Researcher: The target is thioredoxin from Enterobacterales: MAEMKDYSENNFHEVEWEEGISVVRFHAPWCPPCRSSSDVFEKFAEGLDASVHAGRVNTDTAPALAVRYEIWGLPTVIMFRDGQEVKRINGVKSLSVYRNAFEKI

The starting minibinder is: MKSKKELRKMLEEYLKTPMGSEELREEFRSFARKVLERGSPHDEEIEDLLNQFIHISKLIEVFRKEGDEEILKKAEKKLKEVKKELRNLLSQ

Co-folded model of the target and the binder:
Amino acid sequence: MAEMKDYSENNFHEVEWEEGISVVRFHAPWCPPCRSSSDVFEKFAEGLDASVHAGRVNTDTAPALAVRYEIWGLPTVIMFRDGQEVKRINGVKSLSVYRNAFEKI
Amino acid sequence: MKSKKELRKMLEEYLKTPMGSEELREEFRSFARKVLERGSPHDEEIEDLLNQFIHISKLIEVFRKEGDEEILKKAEKKLKEVKKELRNLLSQ
């Protein structure tokens, strides 16, 4: 199972510079929909193969990533293949939305 | 408890104010909560835009201190769009 990692500007190169698949959720502590939907993304990530990099970015502590990826609304999930953004999911979504998006990347 | 018209006037004051401090953003979060509690046909859109306003305002504060002028311009452009749509929805 993929382990959820906390990404920041210091370690996001693990997503950007490596081959493979990464799924990343952008969130903030003050964001009510982020708090109410965190368990859905965590359940999605638990079902992923251990080779998938799964993680989250706190936009309050890593604001440069939020601007680099133009994260204007929260939560936002981005899926990467080989360091390239291939899917972006804005807002609160169900588990099946994340799973269906992941199957197509 | 404030009237809808009074809440709209307060919103306009916040939208004109640079959100340069965490205290002011927290004050705005409390205000936004009151707007949503009164209800509107566009509550979900308004909630999303209010959250975007707070988020983007925080990013602008950070990047005025540290940042790339091009990134700051993108954030400011998006903030203007968010403000415009908030005004539109709250005028209905």

Where do they meet?

Modeller: All structures and binding outcomes here are computed, not measured. The binder's third helix lies across target loops bearing Trp30 and Trp72 and reaches a target helix at Pro63 and Val67. Its fourth helix adds contacts with target Val67, Glu70 and Trp72.

Researcher: Could the binder edits Lys58Arg and Phe63Tyr together give a tighter hold?

Modeller: No, the predicted hold stays similar. On helix 3, Arg58 gains packing against target Trp30 and a salt bridge to Asp60, which lysine only grazed, while Tyr63 loses target Val67. The effects may cancel, and neither edit is kept.

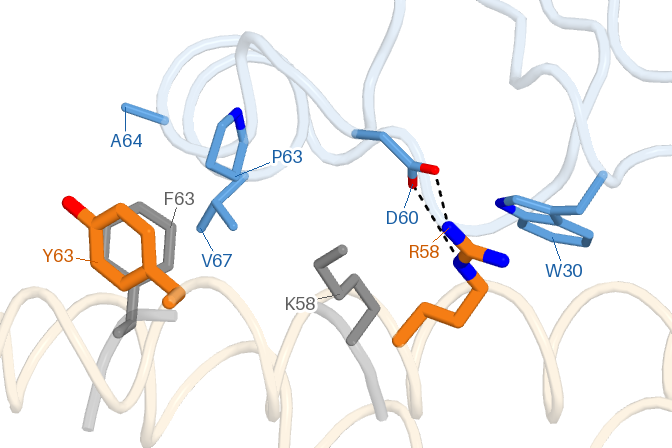
Lys58Arg and Phe63Tyr, with old side chains gray, new ones orange, and target Trp30, Asp60, Pro63, Ala64 and Val67 blue. Only one of the repeated predictions is pictured each time, with dashes for its possible hydrogen bonds; the text goes by what most predictions agree on, which may be fewer bonds.

Researcher: Does Gln52His with Ile56Glu undermine what the running best does well?

Modeller: Yes, it weakens predicted binding. Both original helix 3 residues rest on target Trp72, with Gln52 also touching Gly73, and the variant has no reliable placement. A charge beside that ring may be costly, but either edit could be responsible.

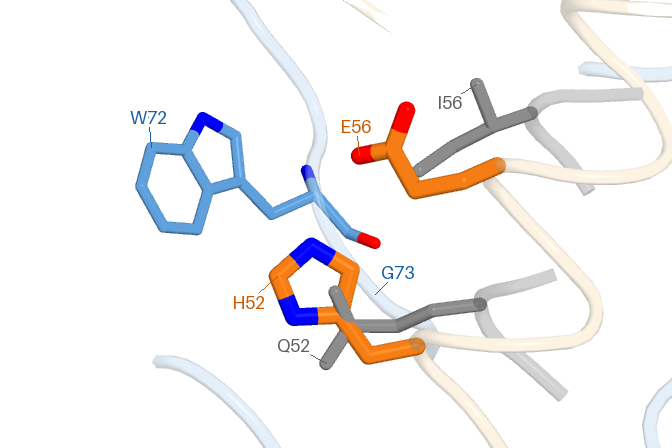
Gln52His and Ile56Glu beside target Trp72 and Gly73.

Researcher: After Val62Thr, how well does the binder bind?

Modeller: Better, by prediction, making this the running best. Threonine adds a hydroxyl at similar size and still touches target Pro63. Along the same helix, binder His55 gains packing on target Ile71 and hydrogen bonds to target Thr59 and the Trp72 backbone, while binder Leu59 loses target Val67. The benefit may be indirect.

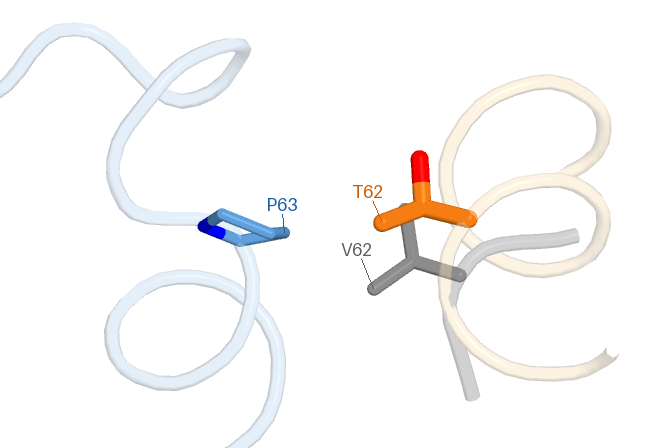
Val62Thr beside target Pro63.

Researcher: Does the His55Asn variant bind less well than the running best?

Modeller: No, it is expected to bind about as well. The shorter asparagine retains only target Trp30 and Leu74, losing histidine's hydrogen bonds, and binder Leu59 leaves target Ala66. The contacts don't explain this tolerance. His55 stays.

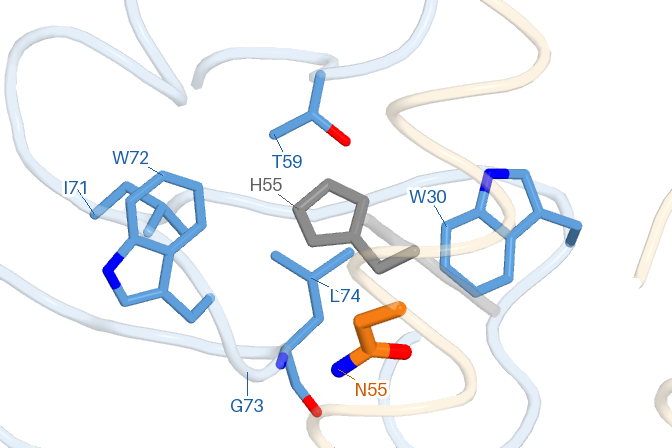
His55Asn among target Trp30, Thr59, Ile71, Trp72 and Leu74.

Researcher: What verdict would you give Phe63Tyr alone?

Modeller: Unfavourable; modelled binding goes down. The ring still meets target Pro63, Ala64 and Val67, and adds a hydrogen bond to the Ala64 backbone. However, binder His55 loses its recently gained contacts, which may outweigh that bond.

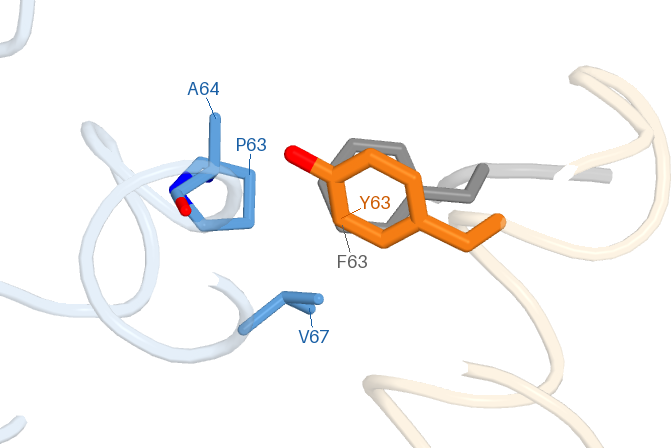
Phe63Tyr beside target Pro63, Ala64 and Val67.

Researcher: Does Lys78Glu favour binding or disfavour it?

Modeller: Neither, the prediction suggests, so lysine stays. Both side chains reach target Trp72 from helix 4, so the sign of the charge seems unimportant. Elsewhere, binder Asn51 gains target Trp30, while binder Gln52 and His55 shed contacts.

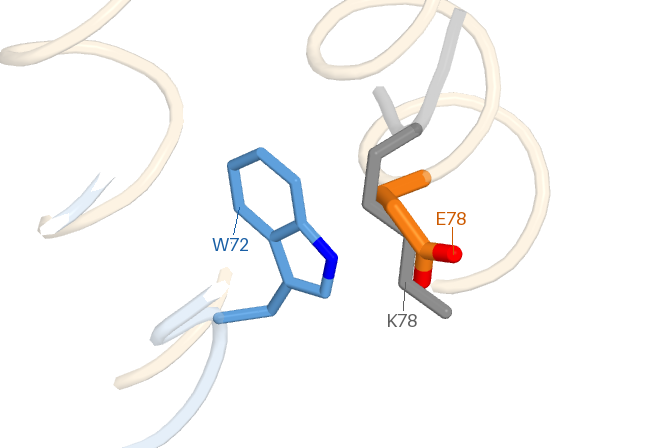
Lys78Glu beside target Trp72.

Researcher: Could Gln52Leu tighten the binder's hold?

Modeller: No, a far looser hold is predicted. Glutamine lay against target Trp72, whereas the leucine variant cannot be placed with confidence. Their sizes are similar, so the polar amide may matter.

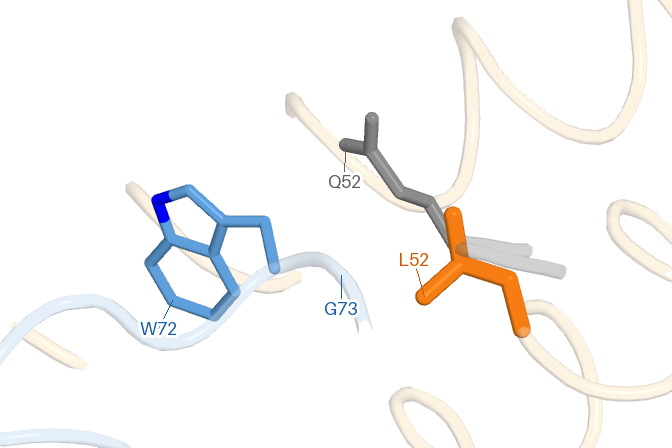
Gln52Leu beside target Trp72 and Gly73.

Researcher: Does Gln52His with Ile56Val undermine the running best?

Modeller: Yes, severely, in the prediction. Both edits alter side chains touching target Trp72, and no dependable arrangement emerges. Losing Gln52 is a plausible cause, though trimming Ile56 could contribute.

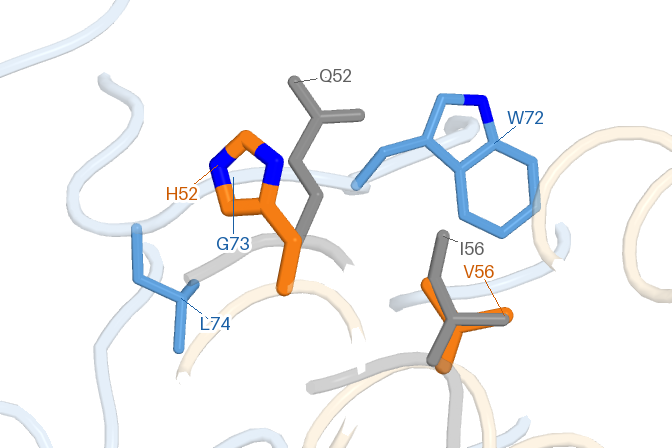
Gln52His and Ile56Val near target Trp72, Gly73 and Leu74.

Researcher: After Leu59Thr, how well does it bind?

Modeller: Far less well, as modelled. From helix 3, leucine spans target Pro63, Ala66 and Trp72. The variant's placement is uncertain, but short, polar threonine probably covers that nonpolar patch poorly.

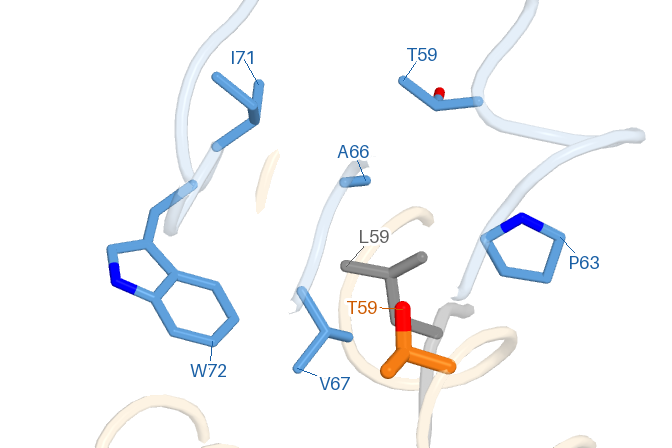
Leu59Thr among target Pro63, Ala66, Val67 and Trp72.

Researcher: Does the His55Trp variant bind less well than the running best?

Modeller: Yes, weaker binding is predicted. Histidine fits between target Trp30 and Trp72, hydrogen bonding to target Thr59 and nearby backbone. Tryptophan gives no clear binding geometry, perhaps because it is too bulky.

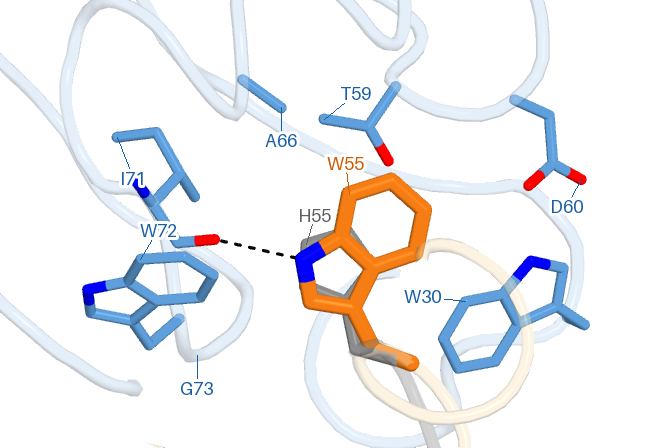
His55Trp among target Trp30, Thr59, Ile71 and Trp72.

Researcher: What is your verdict on His55Asp?

Modeller: Very unfavourable; computed binding drops sharply, and no trustworthy contacts replace histidine's. Since similarly sized asparagine is tolerated, the likely problem is burying a negative charge near target backbone carbonyls.

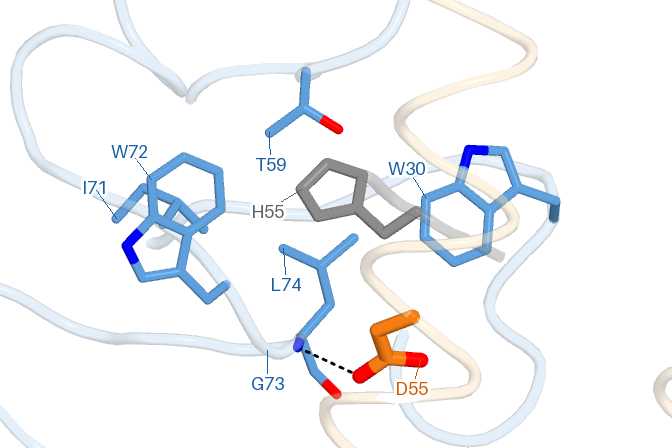
His55Asp among target Trp30, Thr59, Ile71, Trp72 and Leu74.

Researcher: Does Gln52Trp favour binding or disfavour it?

Modeller: It strongly disfavours predicted binding. Glutamine's contact with target Trp72 gives way to an unresolved interface. A large aromatic fares as poorly as leucine, suggesting this spot prefers a slim, polar side chain.

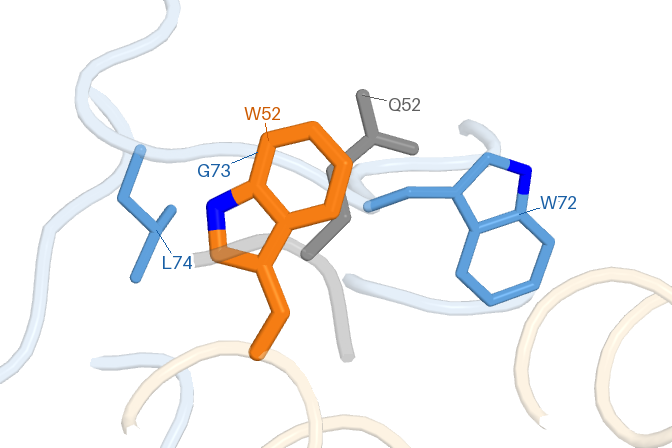
Gln52Trp near target Trp72, Gly73 and Leu74.

Researcher: Could Lys58Glu with Leu59Arg give a tighter hold?

Modeller: No, the expected hold is far looser, with no settled placement. Lys58 lay against target Trp30 and Asp60, and that aspartate could repel glutamate. Arginine also brings charge to the nonpolar patch Leu59 covered. Their effects cannot be separated.

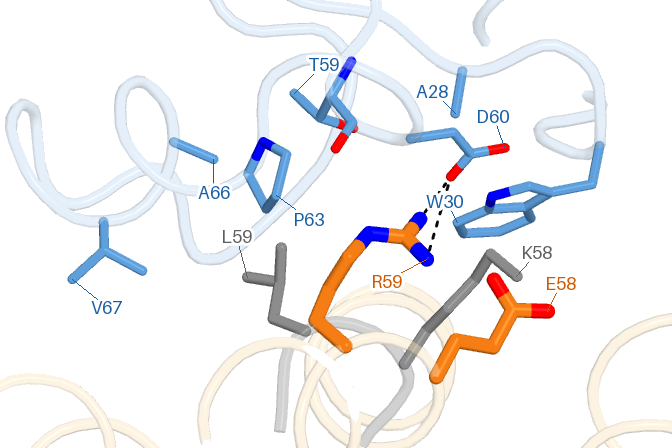
Lys58Glu and Leu59Arg near target Trp30, Asp60, Pro63 and Ala66.

Researcher: Does His55Gln undermine what the running best does well?

Modeller: No, it builds on it with a large predicted gain, and joins Val62Thr in the running best. Glutamine keeps target Trp30, Trp72 and Leu74, plus hydrogen bonds to target Thr59 and the Ile71 backbone. It gives up the Ile71 packing and the Trp72 backbone bond.

Meanwhile, helix 1 engages: binder Met10 meets target Pro32, binder Tyr14 meets target Trp30, and binder Glu13 forms a salt bridge with target Arg35. A flexible, neutral amide with more reach than asparagine may let the whole binder sit better.

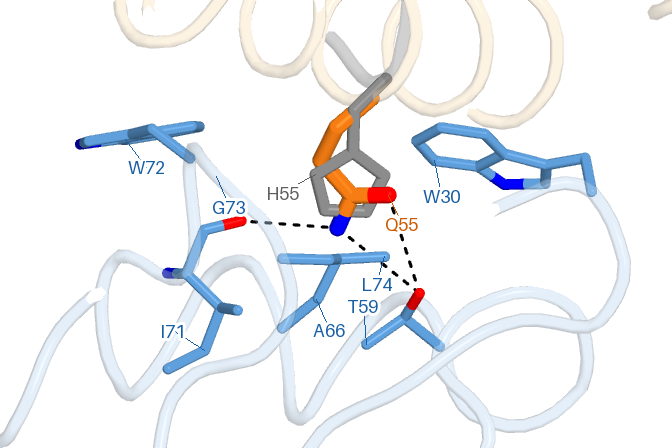
His55Gln among target Trp30, Thr59, Ile71, Trp72 and Leu74.

Researcher: After Lys58Arg and Ala75Val, how well does it bind?

Modeller: Better than before, by prediction, so both enter the running best. Arginine preserves lysine's packing on target Trp30 and salt bridge to Asp60. On helix 4, valine offers target Trp72 more nonpolar surface than alanine did, while binder Leu59 loses target Ala66. The contacts don't reveal which edit helps.

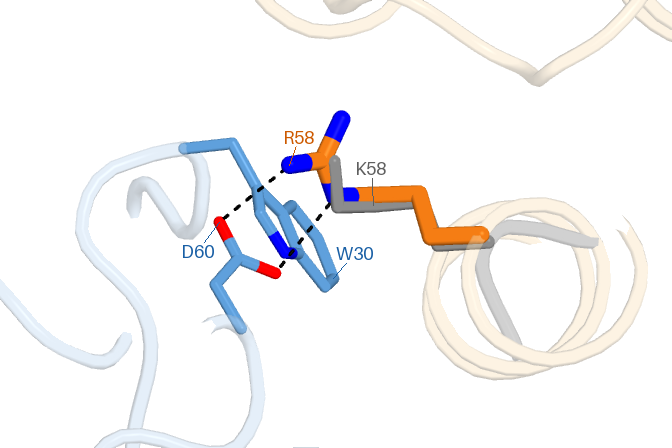
Lys58Arg beside target Trp30 and Asp60.

Researcher: Does the variant with Ile54Val and Ile56Val bind less well?

Modeller: No, about as well, as computed. On helix 3, position 54 still touches target Trp30 and position 56 target Trp72, each with one carbon fewer. Neither edit is kept.

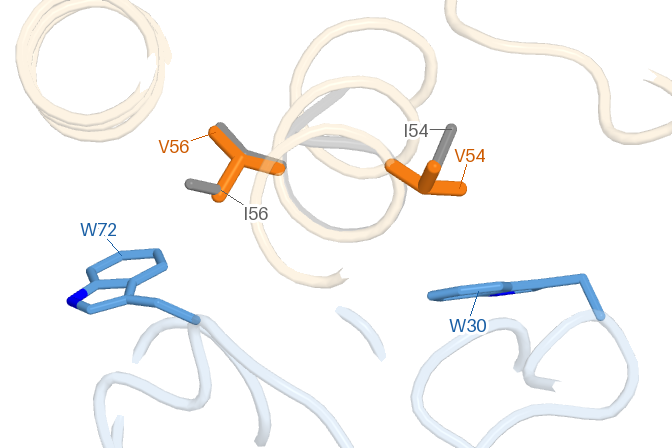
Ile54Val and Ile56Val beside target Trp30 and Trp72.

Researcher: Which design is best overall?

Modeller: The one carrying His55Gln, Lys58Arg, Val62Thr and Ala75Val. It is predicted to bind far better than the start, with a confidently modelled interface: MKSKKELRKMLEEYLKTPMGSEELREEFRSFARKVLERGSPHDEEIEDLLNQFIQISRLIETFRKEGDEEILKKVEKKLKEVKKELRNLLSQ

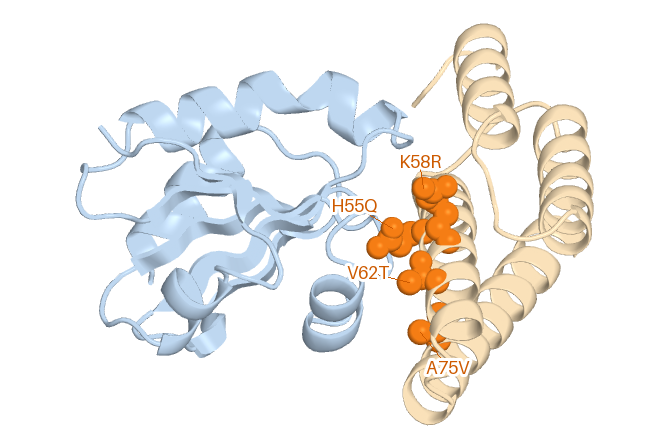
The final complex, with the target pale blue, the binder pale orange, and side chains differing from the start as orange spheres.

Researcher: What does this target want from a binder?

Modeller: The predictions favour covering both target tryptophans: Trp30 with binder Tyr14, Ile54 and Arg58, and Trp72 with binder Gln52, Ile56, Val75 and Lys78. Between the rings, they prefer a neutral hydrogen-bonding side chain at binder position 55, with glutamine the best of those tried.

They also favour nonpolar Leu59 and Phe63 over target Pro63 and Val67, with small, polar Thr62 alongside. Around these, binder Arg58, Lys74 and Glu13 complement the charges of target Asp60, Glu70 and Arg35.

On the binder, they argue against replacing Gln52 or Leu59, putting aspartate or tryptophan at 55, or introducing Tyr63 alone. An acid at 58 is suspect too, though it appears only alongside another edit.